The target is the divalent-cation tolerance protein CutA from Verrucomicrobiota.

Target sequence: MIQLVLTTFPSSVQARQTARQLVQARLAACGTVLPGAISIYTWNGNLEENRECLLLLKTTTDCVERLQVEIQRMHPYNVPEILSFKADSCFAAYAVWIRQSCTQSEGG

Starting nanobody, numbered sequentially along the chain: EVQLVESGGGLVQAGGSLGLSCSASGLTISKNAMGWYRQAPGKQREFVARINSFGLTYYADTVKGRFTISRDNAKNTVYLQMNSLKPEDTAVYYCSSVYGRGAEYWGQGTLVTVSS

Predicted starting complex, target first:
Amino acid sequence: MIQLVLTTFPSSVQARQTARQLVQARLAACGTVLPGAISIYTWNGNLEENRECLLLLKTTTDCVERLQVEIQRMHPYNVPEILSFKADSCFAAYAVWIRQSCTQSEGG
Amino acid sequence: EVQLVESGGGLVQAGGSLGLSCSASGLTISKNAMGWYRQAPGKQREFVARINSFGLTYYADTVKGRFTISRDNAKNTVYLQMNSLKPEDTAVYYCSSVYGRGAEYWGQGTLVTVSS
Repeated sequence: MIQLVLTTFPSSVQARQTARQLVQARLAACGTVLPGAISIYTWNGNLEENRECLLLLKTTTDCVERLQVEIQRMHPYNVPEILSFKADSCFAAYAVWIRQSCTQSEGG
Repeated sequence: EVQLVESGGGLVQAGGSLGLSCSASGLTISKNAMGWYRQAPGKQREFVARINSFGLTYYADTVKGRFTISRDNAKNTVYLQMNSLKPEDTAVYYCSSVYGRGAEYWGQGTLVTVSS
């Protein structure tokens, strides 16, 4: 029912702009921007260490595929991190608010 | 040192076409996502088009069907072919790349003016 989507951006400016667009499009109820991450990974044979900004999006199962496609479309990375997680439980009033804030696949 | 240099901007009448180029040095475009963004006076920079190392292309809804991003790996150059231009397409166009998940690189921009 409720899903959390994790993605990362090279800056808080891009993360905030992306979150704004996705919330305005009603593909997510909320986007939480968390600066100050350090990502360590191998790219083209080299160990890389970069600062990133996390974006945590709260959405519905009905929206998650469209949300992921829209993130990929806007994302500056060659292979962006886009992970989705189903919530095992959610405070009922918050779940209602998320569903009301997102578009629905049929008849809304 | 990474440098991205745009060229091909100019004045064009509505309905016309214009091709932009972005020449890269200090990075290999075949191994990185390359993109075009634009900024009109008084507005925020907005995404236009992107091509990734796998050849997949992405477009803003406002340009889909009219603009085409492509690249020439031998020349280390990315192109933006702009057709059916509208006055709303008037902006400074920027070439960009992000290496891996880190450094953002930007060109200085090339001005495109579409007159009616």

Each effect reported here rests on a computed assessment of a predicted interface, so neither structures nor outcomes are measured.

The first mutant changes G to S at position 102, in the binder's CDR3, where the glycine grazes target residues P10, Y41, N50 and Y77. The change is predicted to diminish binding. No reliable binding pose emerges, and the glycine's faint contacts do not explain why. The starting design remains the parent sequence.

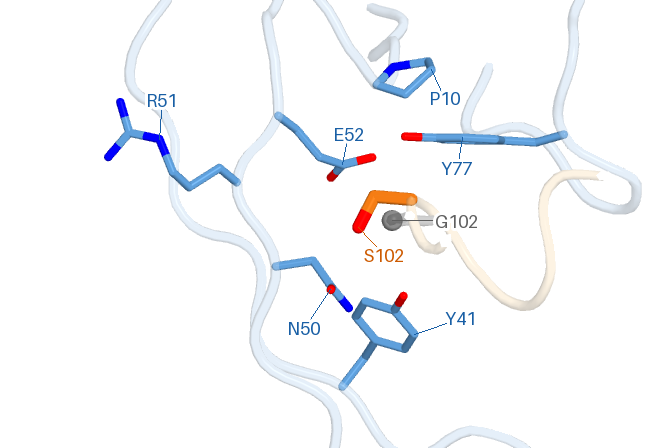
G to S at position 102 near target P10, Y41, N50 and Y77, with the old side chain gray, the new one orange and target residues blue. The close-ups each come from a single predicted structure, whose polar contacts are dashed; the text counts only contacts that most of the models share.

The next mutant combines N to S at position 32 in CDR1 with Y to K at position 59 in CDR2. N32 brushes the target's W43 and N78, while Y59 has no lasting contact. Predicted binding diminishes, and the pair is dropped. The complex becomes uncertain, with no obvious cause in such marginal contacts.

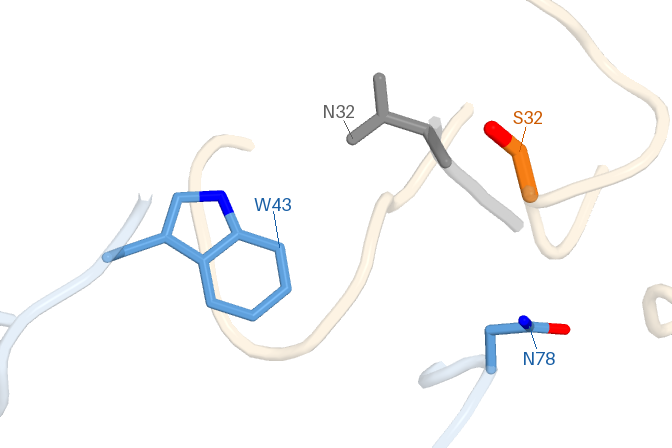
N to S at position 32, beside target W43 and N78.

In CDR2, S53 hydrogen-bonds to the target's N78 through both backbone and side chain. Changing S to D at position 53 is predicted to diminish binding, so the serine stays. The mutant cannot be placed with confidence. A charged carboxylate may be a poor substitute for a small hydroxyl that can both donate and accept hydrogen bonds.

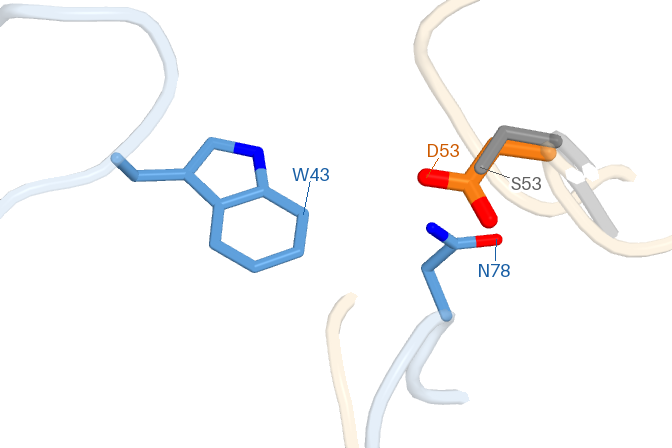
S to D at position 53, overlaid on the parent pose near target W43 and N78.

Three CDR3 changes come together: Y to L at position 99, G to F at position 100 and A to K at position 103. Y99 rests against the target's W43, G100 skims its Y41, W43 and Y77, and A103 makes no consistent contact. The combination is predicted to diminish binding and is set aside. No dependable pose results. Loss of aromatic packing at position 99 is one possible cause, but the effects cannot be separated.

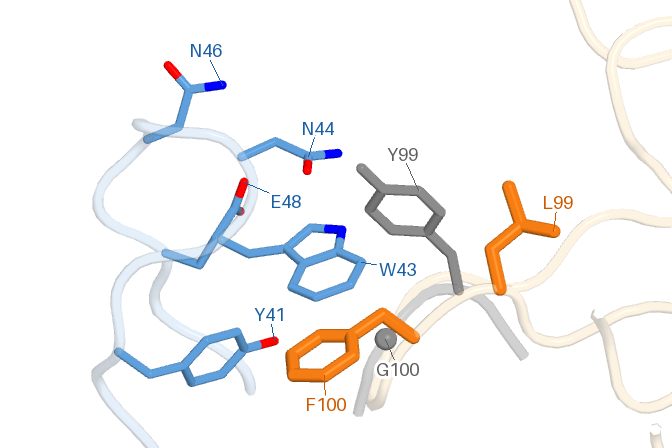
Y to L at position 99 and G to F at position 100, near target Y41, W43 and E48.

Another mutant carries N to Y at position 32, T to I at position 57 and G to F at position 100. In the parent, N32 and G100 touch the target only lightly, both near its W43, and T57 has no regular partner. These changes are predicted to boost binding, and the mutant becomes the parent sequence.

F100 now lies against the target's Y41, W43 and V79, while Y32 only grazes its N78. The backbone of I57 hydrogen-bonds to target R73, and the binder's L56 packs on the same arginine, although binder R101 loses a backbone hydrogen bond to target Y77. Covering an aromatic, hydrophobic patch with a phenyl ring is a plausible source of the gain, though no change is tested alone.

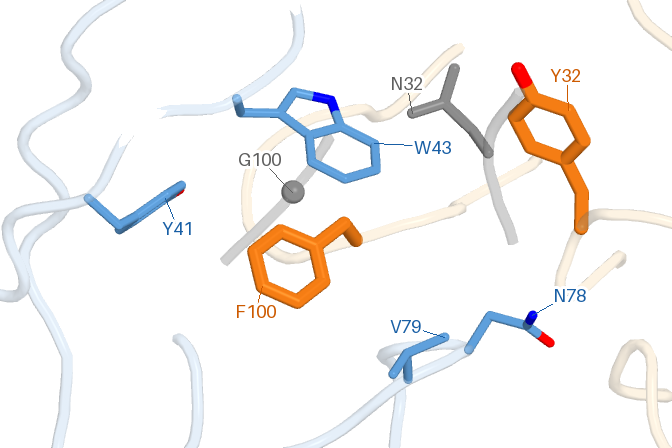
G to F at position 100 and N to Y at position 32, with target Y41, W43, N78 and V79.

CDR2 next receives R to Y at position 50, I to S at position 57 and Y to F at position 58. R50 hydrogen-bonds to the backbone of target M74 and H75 and leans on P76, and I57 has its backbone bond to target R73. Y58 hydrogen-bonds to target Q21 and packs against R73 and M74. Predicted binding diminishes sharply, and the parent is kept. The pose is no longer secure, perhaps because both the arginine's hydrogen-bond donors and the hydroxyl of Y58 are gone.

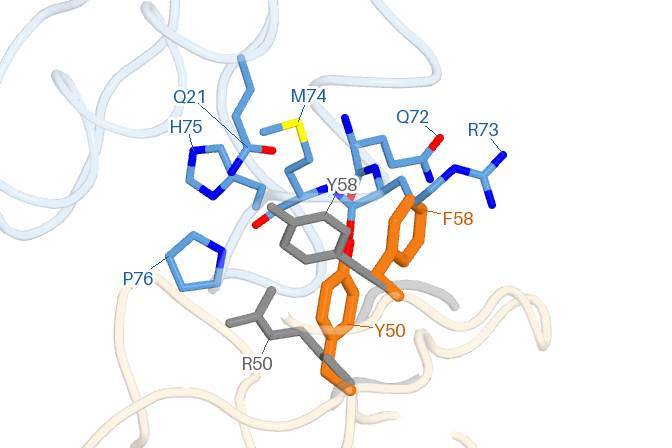
R to Y at position 50 and Y to F at position 58, overlaid on the parent pose by target Q21 and R73 to P76.

T to I at position 28 is paired with F to G at position 100. T28, in CDR1, has no stable contact, whereas F100 covers the target's Y41, W43 and V79. The pair is predicted to diminish binding greatly and is discarded. No convincing complex forms. Removal of the ring is the likelier cause, since glycine offers no side chain to that patch.

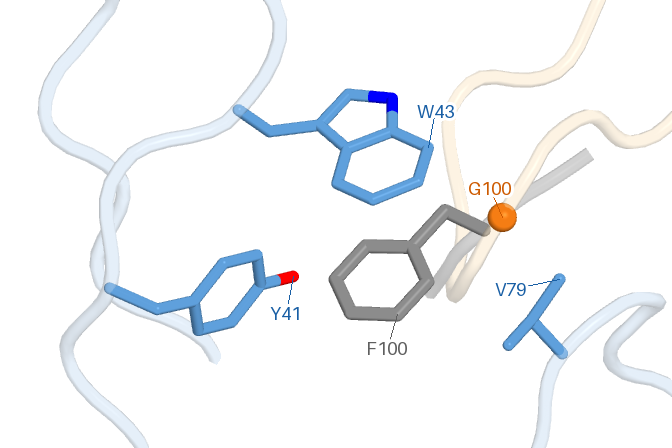
F to G at position 100, facing target Y41, W43 and V79.

The following mutant changes Y to I at position 58, R to K at position 101 and G to Y at position 102. Y58 engages the target's Q21, R73 and M74, and G102 just reaches its N50 and Y77. R101 packs against target Y41, E52 and Y77 and forms salt bridges with E52 and E81. Binding is predicted to diminish steeply, so the parent stands. The placement is unreliable. Lysine keeps the charge but lacks arginine's broad guanidinium group, which may matter, as may the lost ring at 58 or the added bulk at 102.

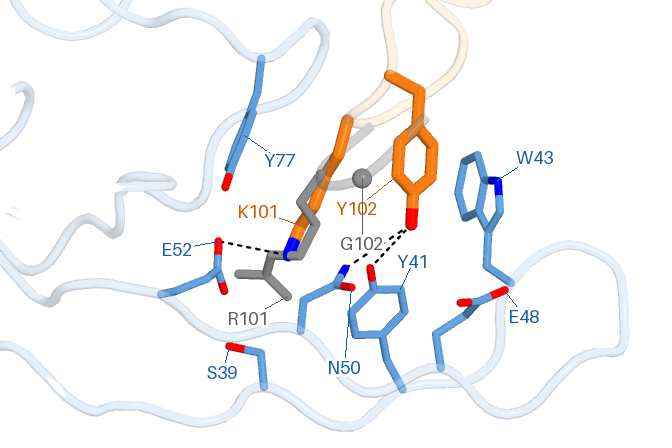
R to K at position 101 and G to Y at position 102, near target Y41, N50, E52 and Y77.

A to V at position 33 accompanies Y to Q at position 58 and F to Y at position 100. A33, in CDR1, sits against the target's N78 and hydrogen-bonds to it through the backbone, while Y58 and F100 occupy their sites by target R73 and W43, respectively. This set is predicted to diminish binding severely and is not retained. With no trustworthy pose, crowding at 33, lost packing at 58 and an extra hydroxyl at 100 all remain possible causes.

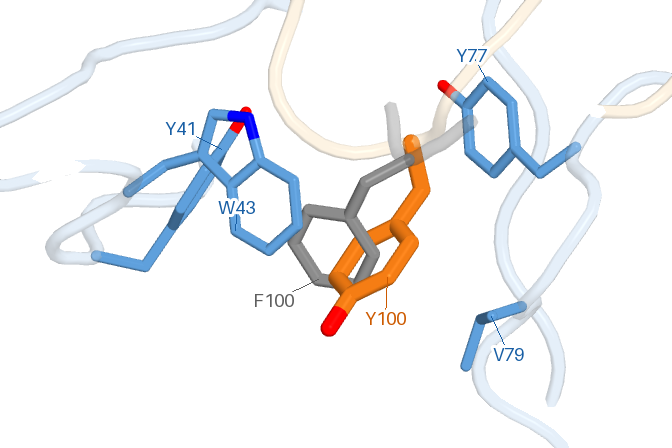
F to Y at position 100, overlaid on the parent pose among target Y41, W43, Y77 and V79.

The next pair is L to M at position 56 and F to D at position 100. L56 lies on the target's Q72 and R73, and F100 on its Y41, W43 and V79. Together the changes are predicted to diminish binding, and the parent is unchanged.

The binder shifts, and M56 holds no steady contact. D100 touches target Y41 and W43, hydrogen-bonds to Y41 and pairs backbones with N78, but it also comes close to the like-charged E48. Binder F47, N52 and Y58 gain contacts, while A33 and R50 lose some. Charge repulsion and reduced hydrophobic packing probably outweigh the new bonds.

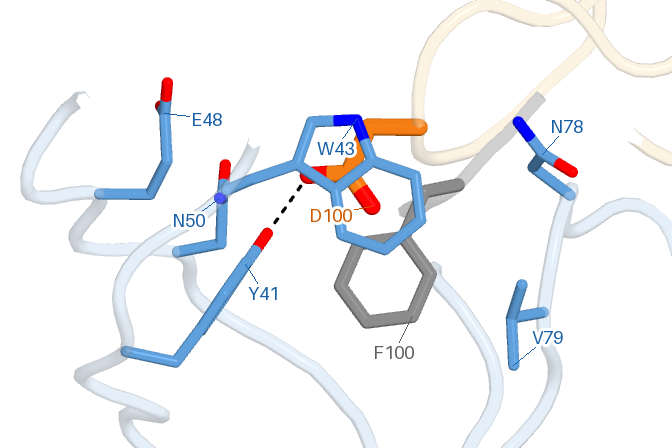
F to D at position 100, with target Y41, W43, E48, N78 and V79.

A further mutant has L to Y at position 56, Y to R at position 58 and Y to N at position 99. L56 and Y58 flank the target's R73, and Y99 packs against its W43. A large drop in binding is predicted, and none of the changes is kept. The pose is indeterminate. Two packing rings are removed, and the new arginine may be repelled by target R73.

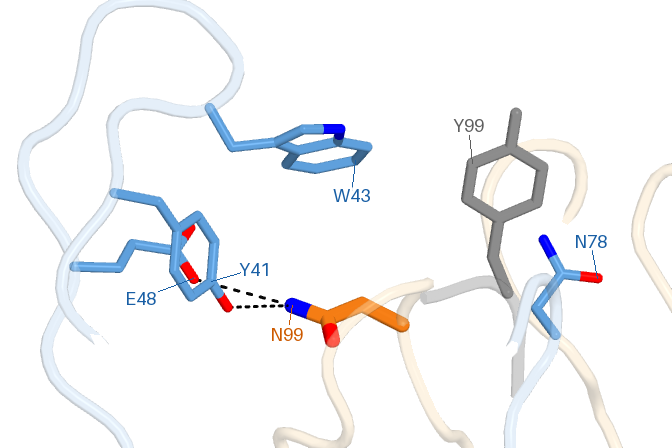
Y to N at position 99, near target Y41, W43, E48 and N78.

A single change, G to E at position 102, replaces a glycine that lightly touches the target's N50 and Y77. It is predicted to boost binding and enters the parent sequence.

E102 itself only grazes target P10 and Y77. Nearby, the backbone of Y99 gains a hydrogen bond to target N78, and F100 pairs backbones with target N78 and V79. Binder A33 loses its backbone bond, and V98 and R101 lose some packing. The benefit may come indirectly, through the way CDR3 settles, although the contacts do not explain why serine fared differently in the starting design.

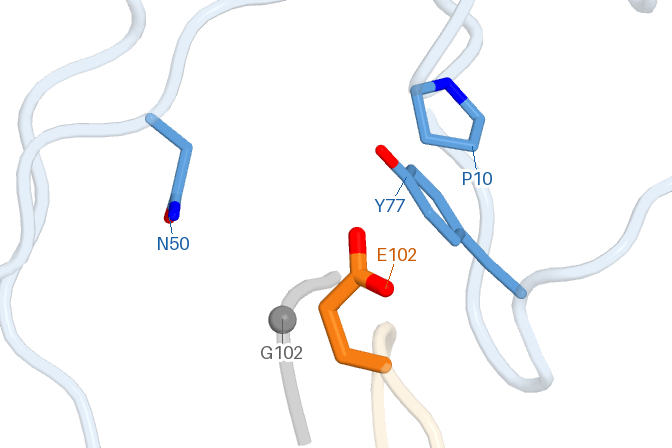
G to E at position 102, beside target P10, N50 and Y77.

Y to F at position 58 is then combined with F to Y at position 100. Y58 hydrogen-bonds to the target's Q21 and packs on R73 and M74, while F100 has its hydrophobic patch and new backbone bonds. The exchange is predicted to diminish binding greatly and is left behind. No firm pose is found. Each change involves just one hydroxyl, which suggests that position 58 needs it, position 100 does not tolerate it, or both.

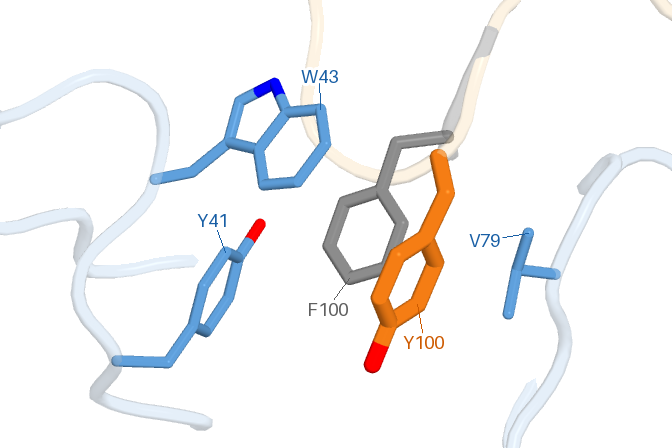
F to Y at position 100, overlaid on the parent pose against target Y41, W43 and V79.

Another pair is Y to R at position 58 and R to N at position 101. Y58 bridges the target's Q21, R73 and M74, and R101 packs on its Y41 and Y77 with a salt bridge to E52. Predicted binding again diminishes sharply, leaving the parent in place. The complex is poorly defined. Short, neutral asparagine cannot form the salt bridge, and arginine may be ill suited to a site beside target R73.

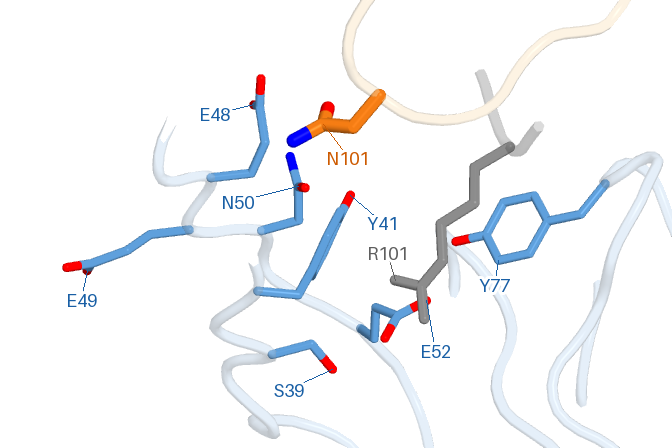
R to N at position 101, overlaid on the parent pose near target Y41, E52 and Y77.

A to I at position 33, L to F at position 56 and R to K at position 101 make up the next mutant. A33 contacts the target's N78, L56 its V69, Q72 and R73, and R101 its Y41, E52 and Y77. The trio is predicted to diminish binding substantially and is not adopted.

K101 preserves the arginine's packing and salt bridge, and I33 reaches target Y77 as well as N78, but F56 packs only on target R73. Binder S53 loses its backbone bond to target N78, and binder Y58 leaves target R73 and trades Q21 for Q17. Despite new hydrogen bonds from binder N52 and E104, the bulkier residues at 33 and 56 may unseat CDR2.

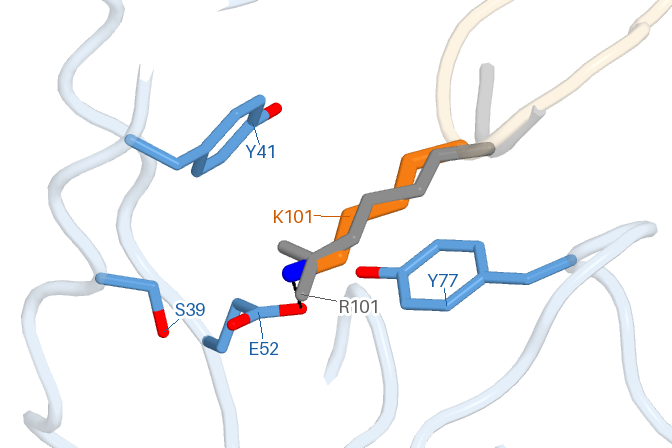
R to K at position 101, with target S39, Y41, E52 and Y77.

Within CDR2, S to N at position 53 joins L to Q at position 56 and Y to K at position 58. S53 hydrogen-bonds to the target's N78, while L56 and Y58 cover its helical residues V69 and Q72 to M74. These changes are predicted to diminish binding heavily, and the parent is retained. No credible pose remains, possibly because flexible polar side chains replace both packing residues.

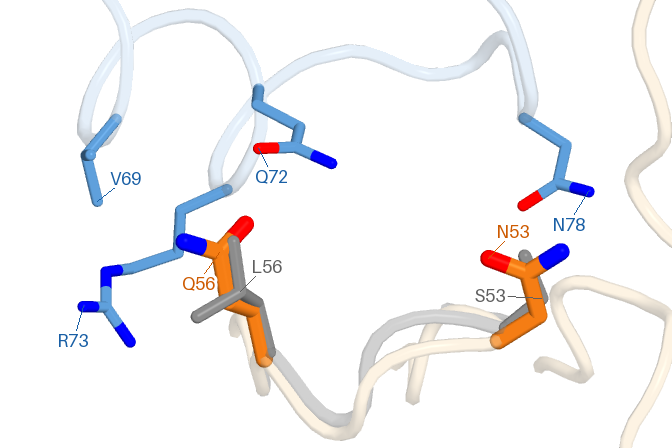
S to N at position 53 and L to Q at position 56, overlaid on the parent pose by target V69, Q72, R73 and N78.

In CDR3, V to N at position 98 comes with A to K at position 103. V98 makes only glancing contact with the target's P76 and N78, and A103 has no settled partner. The pair is predicted to boost binding and is carried forward.

N98 packs against target Y77 and hydrogen-bonds to the backbone of N78. K103 lies along target Y41, W43 and E48, with a hydrogen bond to Y41 and a salt bridge to E48. Backbone pairing with target N78 and V79 passes from F100 to Y99, and A33 regains its bond to N78. Both new side chains appear to complement their surroundings, so neither can take sole credit.

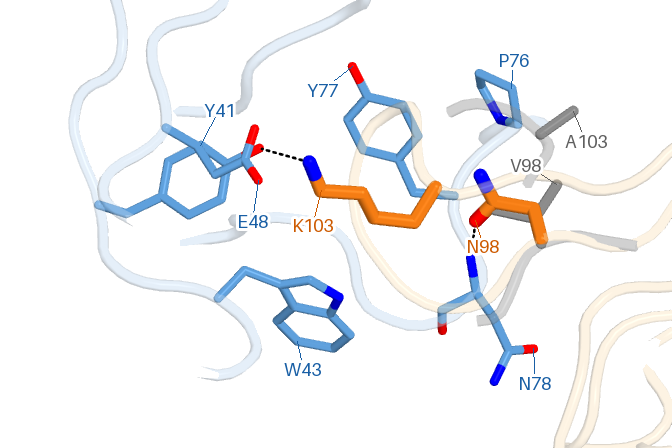
V to N at position 98 and A to K at position 103, with the parent overlaid on the new pose near target Y41, W43, E48, Y77 and N78.

This mutant is the best design overall. It is predicted to bind far better than the start, with moderate confidence in the modelled interface.

Final sequence: EVQLVESGGGLVQAGGSLGLSCSASGLTISKYAMGWYRQAPGKQREFVARINSFGLIYYADTVKGRFTISRDNAKNTVYLQMNSLKPEDTAVYYCSSNYFREKEYWGQGTLVTVSS

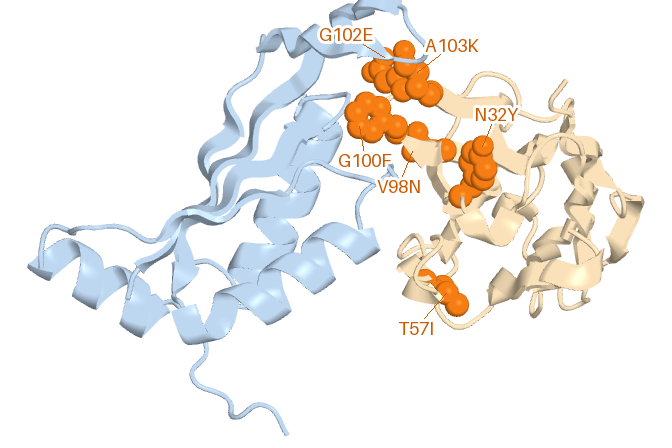
The final complex, with the target pale blue, the binder pale orange and side chains that differ from the start as orange spheres.

Against CutA, the predictions favor a CDR3 that covers the target's Y41, W43 and V79 with aromatic rings, Y99 and F100, and meets its acidic residues with positive charges: R101 for E52 and E81, and K103 for E48. Glutamate is preferred at 102, where it rests on target P10 and Y77. The target's N78 is a hub for hydrogen bonds, served by the binder's small A33 and S53, its polar N98, and the backbones of K31 and Y99. Along the target's Q72 to P76, the favored residues are R50 for backbone hydrogen bonds, L56 for packing, and Y58, whose hydroxyl also reaches target Q21.

The predictions disfavor aspartate at 53 and, in the starting design, serine at 102. They also argue against replacing Y58, Y99 or R101, enlarging A33, or putting glycine, tyrosine or aspartate at 100, although that evidence comes from mutants with several changes at once.